# Fitting a nanobody to the strands of a flavin transferase

An arginine on the target, an FAD:protein FMN transferase from Gammaproteobacteria, did double duty in the starting model: it paired with a glutamate of the nanobody and lay against a phenylalanine. Beside it ran strands that mix hydrophobic side chains with glutamates.

Target sequence: MQGNNLIKDIPDLYVDLSSIAKGFGVDVVADYFEQLGVADYLVEVGGEIRLKGKNVEGVPWRIAIEKPTEDGSRAIQEVIEPGNMAVATSGDYRNYFEQDGVRYSHLINPKTGKPIANHVVSVTVLNPSCMTADALATAFSVMGEEKAIALANKEKLAVLLIVKTEQGFKEYPSDVFVPYMKQK

Starting nanobody: QVQLVESGGGSVQAGGSLRLSCAASGVTNGIYTMGWFRQAPGKQREFVAAIRRSDDSTYYADSVKGRFTITRDNAKNTMYLQMDSLKPEDTAVYYCNAEVFERIYENPDYWGQGTQVTVSS

Folding the sequences together gives this model.
């Protein structure tokens, strides 16, 4: 292994190279299209996207941001027009809380009988680099919404977290992300 | 994969009311927007009203604002268009429409077969 700085453990953050491989691949293909002068494209690998220009209908690309439903299917939470941008999503829909074979899915702590804390079910990041967006989405997905939004606002990053609560799904956008939601 | 069936069309005198219904069936979880378009003879199809599934936001063409109301019954996968104060110029075939995201970047439209509304003077 030549010329590498081994990734060291950081107290608050680990980088998982497998989590950014899709975003890197997307950037490689998109950068090749840029080199060729392609004006309109969408490159997708495993749900990670980088896009520019207009779709086949001649309008800006529209990207749906999904949420899970209770039956494991997907519903549409938001639709955005990212512009010339990468879109990465990280989600963990399988960490439902189960007790005694009942998938009560999230709501009751069996020791206390009280509701469990909110669960981040997806993180969407916009960034010019798909590799960067991919890595950030993964990192934010493990932080919880309070810490994630505080960091995203400090660093001026476009991030949307979707959190499962007792009352349903709630959106937590960073300040930079909010204008993308107004394109409704 | 999404099927839309309209009902409620018919004939009415000017100033009257009609209520259109559109029932959605099939794979409906990707539906983002449902709405109504209309086409009068010799004219292009035009937007009438839409409702967004995620938050029930509504949108109306200027020509129908204040007279038409779009609503949705999620339990029945049914959308309604209440049409009040009808005018002869509202005469058209009315089409139910759904915008569906089949992939997060592919959003085809689905259409019903249409229902005739005729408003006589």
């Amino acid at each position: 292994m030549q010329g590498n700085n081994l990734i060291k453990d950081i107290p608050d953050l680990y980088v998982d190279l497998s989590s950014i491989a899709k975003g890197f691949g997307v950037d490689v293909v998109a950068d090749y299209f840029e080199q060729l002068g392609v004006a309109d494209y969408l490159v997708e690998v495993g749900g990670e996207i980088r896009l520019k220009g207009k779709n086949v209908e001649g309008v800006p690309w529209r990207i749906a941001i999904e949420k899970p439903t209770e039956d494991g299917s997907r519903a549409i939470q938001e639709v955005i027009e990212p512009g010339n941008m990468a879109v990465a999503t990280s989600g963990d829909y399988r960490n439902y809380f189960e007790q005694d074979g009942v998938r009560y899915s999230h709501l009751i702590n069996p020791k206390t009988g009280k509701p469990i804390a909110n669960h981040v079910v997806s993180v969407t990041v916009l960034n010019p680099s798909c590799m960067t967006a991919d890595a950030l989405a993964t990192a934010f997905s493990v932080m919880g919404e309070e810490k994630a939004i505080a960091l995203a606002n400090k660093e001026k990053l476009a991030v949307l977290l979707i959190v499962k609560t007792e009352q349903g799904f709630k959106e937590y956008p960073s300040d930079v992300f909010v204008p993308y939601m107004k394109q409704k | 994969q999404v099927q839309l069936v309209e009902s409620g069309g018919g004939s009415v005198q000017a100033g009257g009311s009609l209520r259109l219904s559109c029932a959605a069936s099939g794979v409906t979880n990707g539906i983002y927007t449902m709405g109504w378009f209309r086409q009068a003879p010799g004219k292009q199809r035009e937007f009438v009203a839409a409702i967004r599934r995620s938050d029930d936001s509504t949108y109306y063409a200027d020509s129908v604002k204040g007279r038409f109301t779009i609503t949705r019954d999620n339990a029945k996968n049914t959308m309604y268009l209440q049409m009040d104060s009808l005018k002869p110029e509202d005469t058209a075939v009315y089409y139910c429409n759904a915008e569906v995201f089949e992939r997060i970047y592919e959003n085809p439209d689905y259409w019903g077969q249409g229902t005739q509304v005729t408003v006589s003077s």

Numbering runs sequentially along each chain and follows no antibody scheme. That arginine was target R62, and its partners were E99 and F101 in the binder's CDR3 loop.

A script made each variant by mutating the parent sequence, meaning the best design so far. All structures and outcomes here were computed, and none was confirmed by experiment.

## 1. G30R+T33S

In the binder's CDR1, G30 only grazed target I76, and T33 had no stable contact. The variant's predicted affinity was higher than that of the starting sequence.

R30 formed a salt bridge with target E66 and a hydrogen bond to the backbone of target R74, while binder N29 gained a hydrogen bond to target S73. S33 found no partner, so the arginine was the likelier contributor, though it was not tested alone. Both mutations were kept.

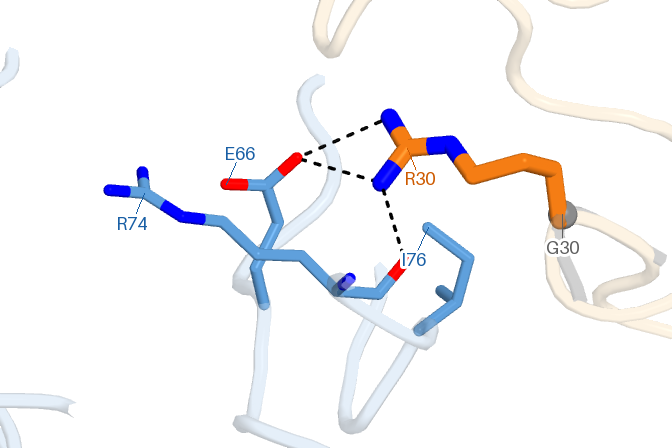
G30R beside target E66, R74 and I76, with the old side chain gray, the new one orange and target residues blue. The close-ups each come from a single predicted structure, whose polar contacts are dashed; the discussion ignores those that don't recur across predictions.

## 2. R30F

This mutation replaced the binder arginine that linked target E66 and R74. The variant was predicted to engage the target far less strongly than the parent sequence did.

No reliable pose emerged. A phenyl ring can supply neither the charge nor the hydrogen bond, which probably mattered here.

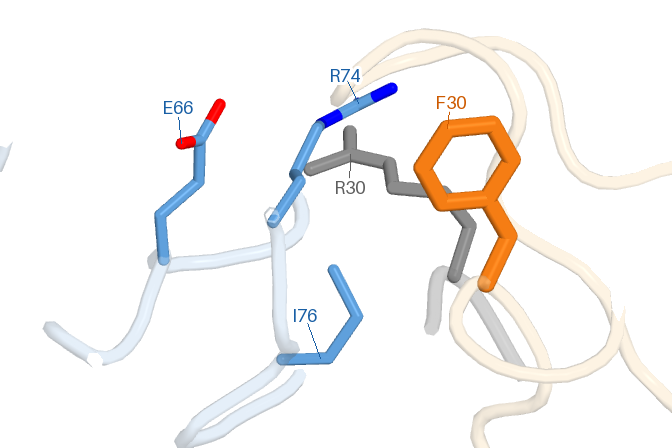
R30F with target E66, R74 and I76.

## 3. Y32D+Y105M

Binder Y32 rested on target I76 and V79, and binder Y105 on target L42 and E44. Introducing both mutations brought a decline in predicted binding.

The nanobody adopted a different pose. D32 met target A75 and I76, while M105 lay against target R62, A64 and V79, each making a hydrogen bond to the target backbone. The lost rings may have helped hold the earlier orientation.

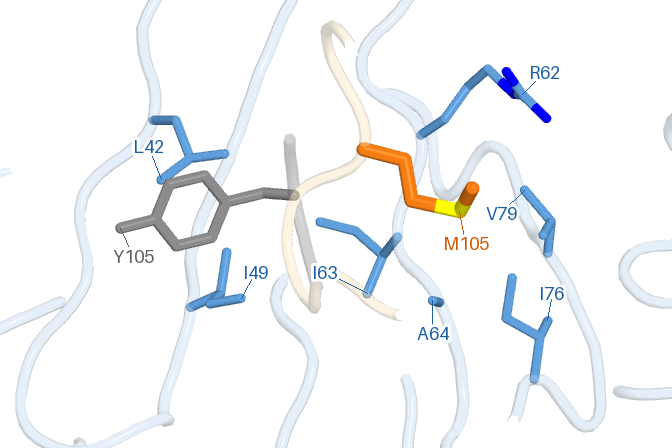
Y105M with target L42, R62, A64 and V79.

## 4. R52K+S57Y+Y59W

In CDR2, binder R52 and Y59 only brushed target K184, and S57 had no lasting contact. As far as predicted binding went, the combination was beneficial.

K52 formed a salt bridge with target E78, and W59 packed against target K184, while Y57 stayed free. Binder N29 gained a backbone hydrogen bond with target I76, and binder Y32 and S54 reached target E78 and Q77, respectively. Charge pairing and a broader ring against the lysine plausibly both helped. All three mutations joined the parent sequence.

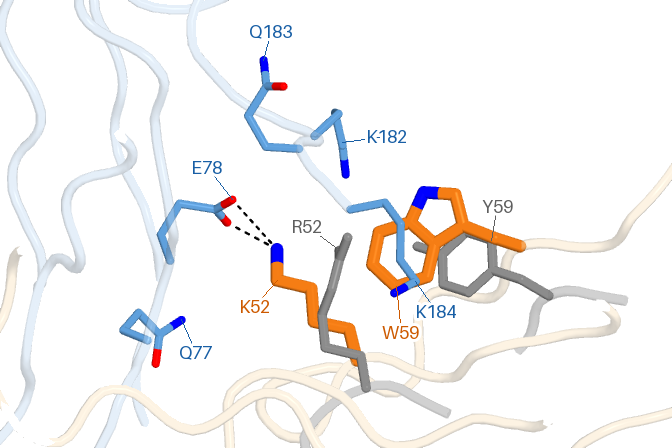
R52K and Y59W with target Q77, E78 and K184.

## 5. S54G+I104N

Binder S54 hydrogen-bonded to the backbone of target Q77. Binder I104 sat against target I49, A64 and E66, with a backbone hydrogen bond to A64. The variant's computed affinity was far below the parent's.

G54 lost contact. N104 kept the backbone bond but packed only on target E66, suggesting that a polar amide suited this hydrophobic patch poorly, although either mutation could have been costly.

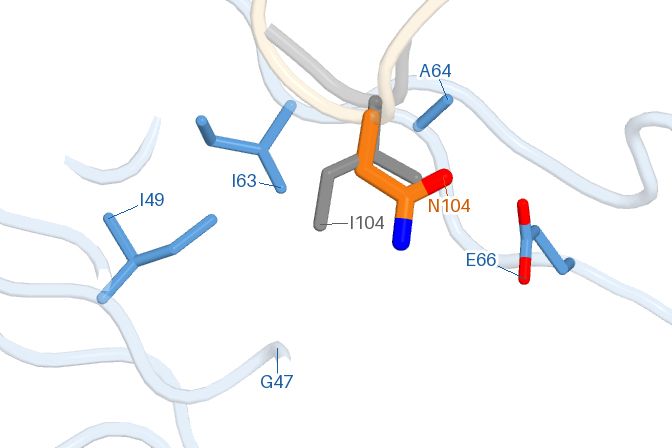
I104N with target I49, A64 and E66.

## 6. Y32V

Binder Y32 now covered target I76, E78 and V79. With valine there, the nanobody was modelled to engage the target much more weakly.

V32 still touched target I76 and V79 but missed E78, and binder S54 let go of target Q77. Hydrophobic character alone was apparently no substitute for the tyrosine's reach.

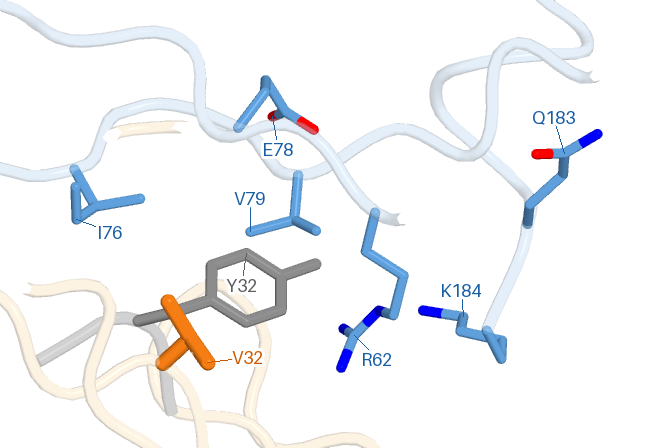
Y32V with target I76, E78 and V79.

## 7. Y105R

The ring of binder Y105 lay across target L42 and E44. Putting arginine in its place produced a steep fall in predicted binding.

Despite the nearby glutamate, R105 made no steady contact. Its neighbor I104 also lost its packing and backbone bond with target A64, so the tyrosine may have helped seat this part of CDR3.

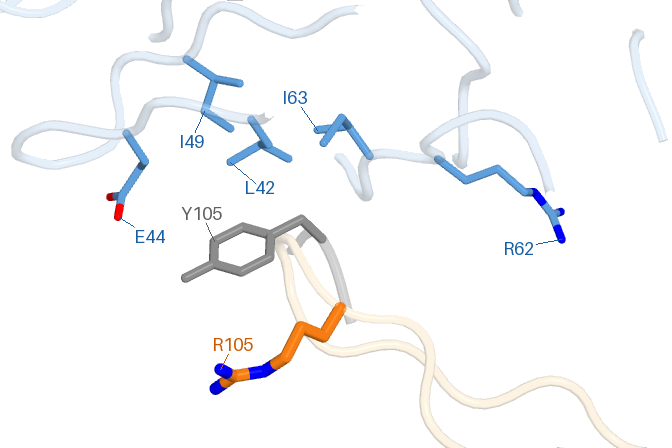
Y105R with target L42, E44 and R62.

## 8. R53L+N107W

Binder R53 and N107 made only glancing contact with target A75 and R62, respectively. For predicted binding, this pair was strongly detrimental.

The complex could not be modelled with confidence, and the sparse original contacts do not explain the loss.

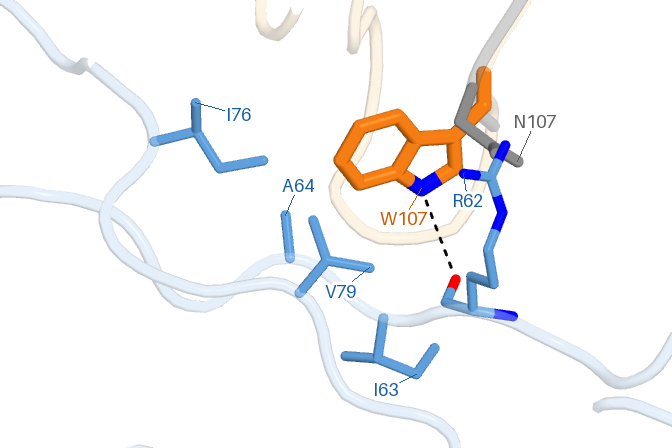
N107W with target R62, I63 and A64.

## 9. R30L+A50L+I104L

Binder R30 held target E66 and R74, binder A50 touched target K184, and binder I104 covered target I49, A64 and E66. Expected affinity came out much lower than for the parent sequence.

L30 packed against target R74 without either polar bond, L50 lost contact, and L104 no longer reached target I49. Binder N29 and S54 also lost hydrogen bonds. The cost may have been spread over all three loops.

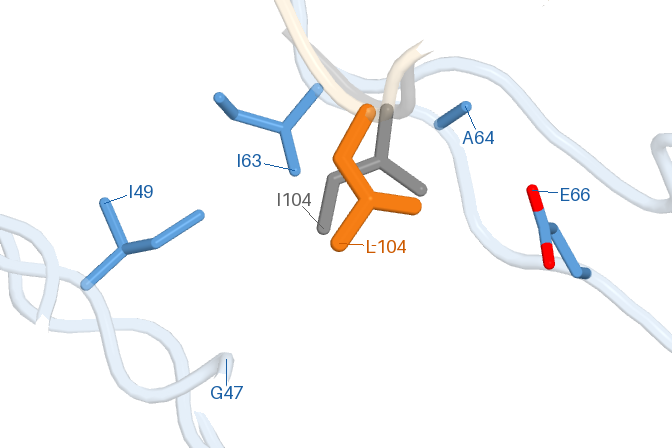
I104L with target I49, A64 and E66.

## 10. W59F

Binder W59 leaned on target K184. The phenylalanine variant was predicted to engage the target less strongly than its parent.

F59 kept that contact, but binder N29 lost its backbone bond with target I76, and binder Y32 slipped off target E78. The larger ring perhaps supported a pose that suited CDR1.

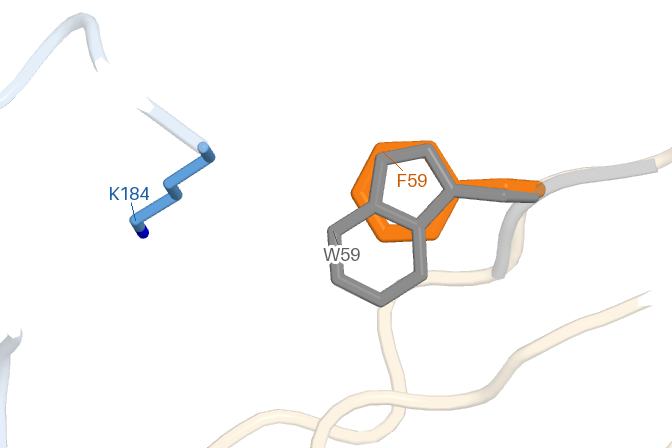
W59F with target K184, the old binder laid onto the new pose.

## 11. K52I+F101M+Y105N

Binder K52 paired with target E78, binder F101 spanned target R62, A64, I76 and V79, and binder Y105 met target L42 and E44. Changing all three gave a large decline in computed binding.

There was no trustworthy pose to inspect. Removing a salt bridge and two aromatic rings at once probably took away too much of the interface.

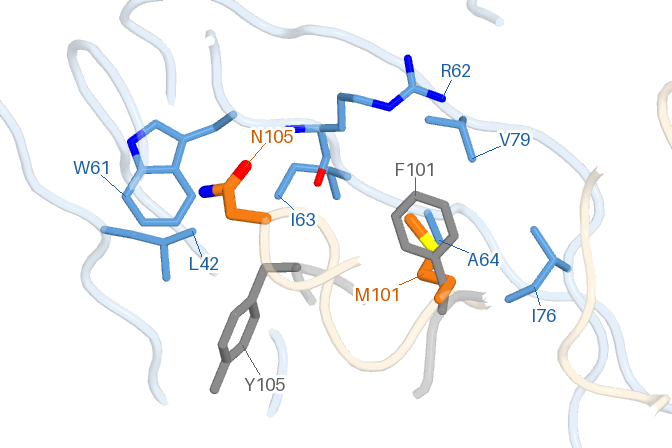
Y105N and F101M with target L42, R62, A64 and V79, the variant laid onto the earlier design's pose.

## 12. Y57F+N97L+Y105F

Binder Y57 and N97 had no consistent partners, while Y105 packed against target L42 and E44. In terms of modelled binding, the trio was highly detrimental.

F57 picked up target K182, and F105 kept target L42 but lost E44. The hydroxyl of Y105 may have mattered, or N97L may have disturbed the base of CDR3; this variant cannot separate the two.

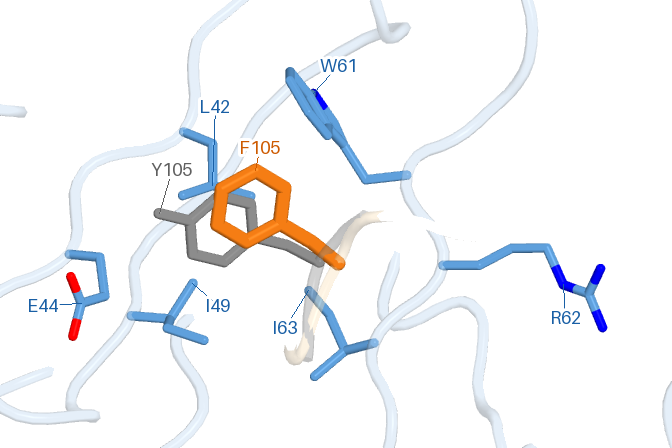
Y105F with target L42 and E44.

## 13. P108H

Binder P108, late in CDR3, had no regular contact with the target. The variant's predicted affinity exceeded that of the parent sequence.

H108 made no steady contact either, although binder W59 now also reached target K182. Replacing proline may have let the loop settle differently, but the contacts offer no direct explanation. The mutation was carried forward.

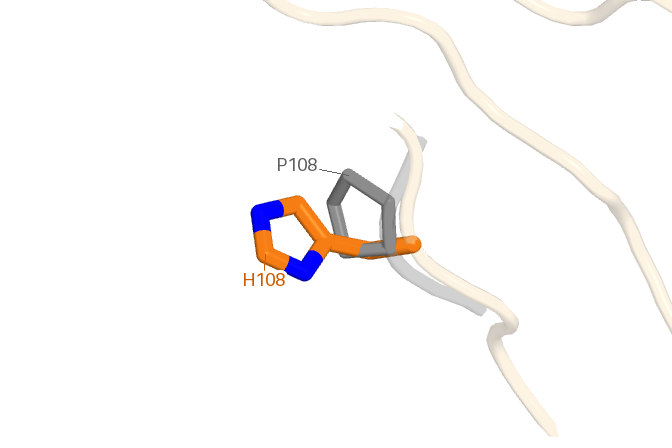
P108H, with no target residue close enough to be drawn.

## 14. Y57L+Y105P

In the new parent sequence, binder Y57 rested on target K182, and binder Y105 still covered target L42 and E44. The variant was expected to engage the target far less strongly.

L57 lost contact, and P105 touched target L42 and W61. Binder I104 traded target I49 for I63, and CDR2 lost further packing against target K182 and K184. Proline's constrained backbone may have reshaped CDR3, compounding the loss of two aromatic rings.

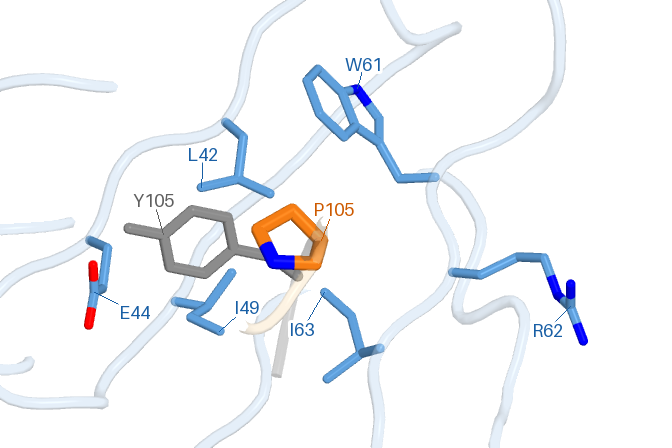
Y105P with target L42, E44, I49 and W61.

## 15. Y57F+F101L

Binder Y57 touched target K182, and binder F101 sat among target R62, A64, I76 and V79. Introducing the pair lowered predicted binding.

F57 kept its contact, whereas L101 retained only target A64 and V79. Binder N29 also lost its backbone bond with target I76. Leucine was probably too small to span the patch, though Y57F may have contributed.

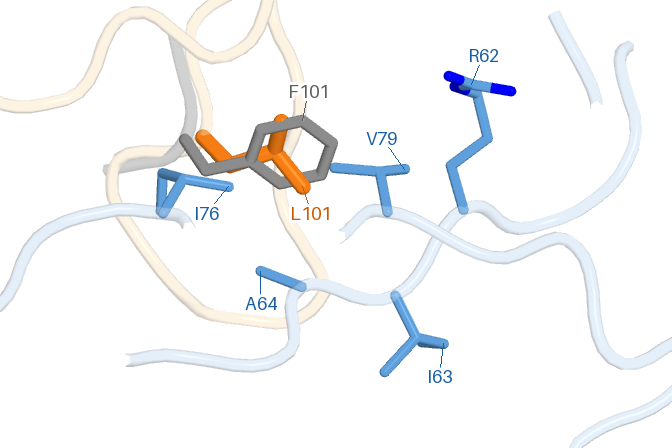
F101L with target R62, A64, I76 and V79.

## 16. F101I+I104Y

Binder F101 and I104 shared target A64, the first extending to target R62, I76 and V79, the second to target I49 and E66. As far as computed binding went, the change was very harmful.

I101 lost target R62 and I76. Y104 added hydrogen bonds to target E44 and the backbone of target G47, but binder Y105 lost its packing on E44. The new bonds seemingly could not repay the disrupted packing.

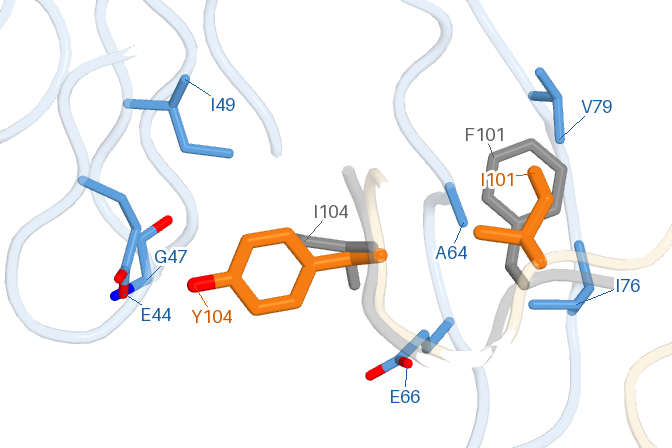
I104Y and F101I with target E44, G47, A64 and V79.

## 17. Y32K+Y57R+N107F

Binder Y32 covered target I76, E78 and V79 and by now hydrogen-bonded to the backbone of target Q183. Binder Y57 met target K182, and binder N107 skimmed target R62. The variant's modelled affinity fell far short of the parent's.

F107 packed against target R62, but K32 brought a positive charge near that same arginine, and R57 scarcely reached target Q183. Repulsion and lost aromatic packing were both plausible causes.

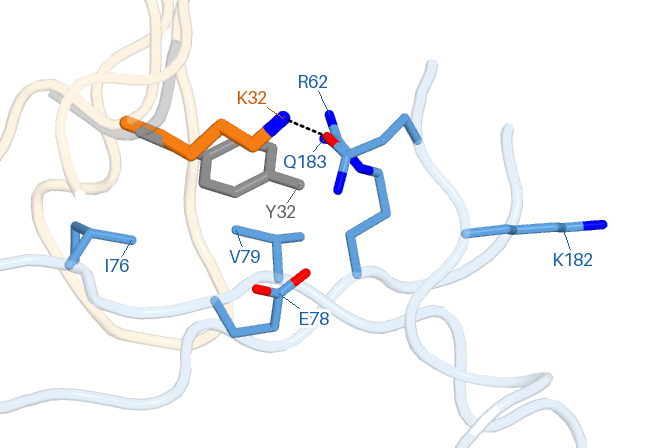
Y32K with target R62, I76, E78, V79 and Q183.

## 18. R30K+S54Y

Binder R30 bonded to target E66 and R74 and also lay against I76, while binder S54 held target Q77. The variant was predicted to engage the target less strongly than the parent sequence.

K30 preserved only the salt bridge, Y54 moved to target K67 and A75, and binder N29 lost its hydrogen bonds. Charge may have been only part of arginine's contribution, though the bulkier Y54 could also have shifted the fit.

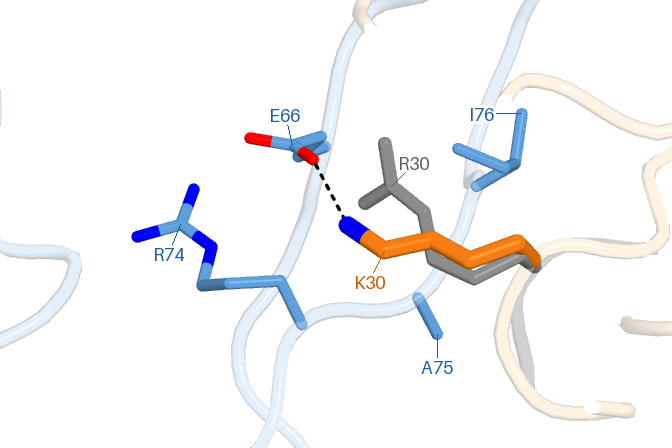
R30K with target E66, R74 and I76.

## The final design

The best design was variant 13, carrying G30R+T33S+R52K+S57Y+Y59W+P108H. Its predicted binding was far better than that of the starting nanobody, and its interface was modelled with confidence.

Final sequence: QVQLVESGGGSVQAGGSLRLSCAASGVTNRIYSMGWFRQAPGKQREFVAAIKRSDDYTWYADSVKGRFTITRDNAKNTMYLQMDSLKPEDTAVYYCNAEVFERIYENHDYWGQGTQVTVSS

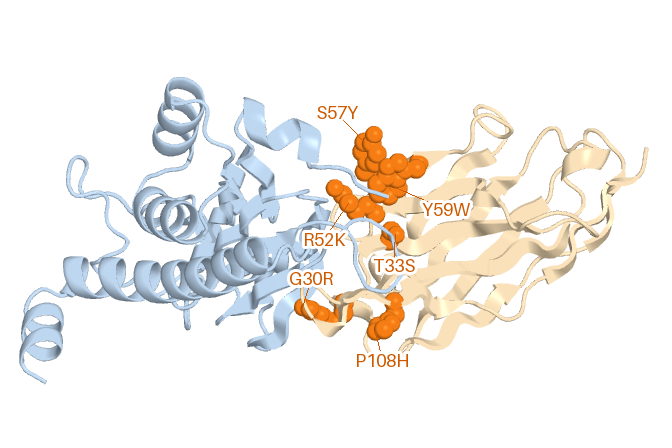
The whole final complex, with the target pale blue, the binder pale orange and the side chains that differ from the start as orange spheres.

## What this target wants from a binder

The predictions favor aromatic and hydrophobic cover over the target's strands. Binder Y32 and F101 shared target I76 and V79, binder I104 fitted against target I49 and A64, and binder Y105 lay over target L42 and E44. Single mutations supported the two tyrosines, while the evidence for F101 and I104 came from combinations.

Around that core, they favor matched charges: binder R30 with target E66, binder K52 with target E78, and binder E99, which was never varied, with target R62. Small polar residues at binder 29 and 54 supplied hydrogen bonds, and rings at 57 and 59 covered the target's C-terminal lysines, with tryptophan preferred to phenylalanine at 59.

The models argue against shrinking the core rings, putting charges at binder 32 or 105, or making position 30 hydrophobic. Even conservative swaps deserve caution, since they often kept a local contact while hydrogen bonds disappeared elsewhere in the interface.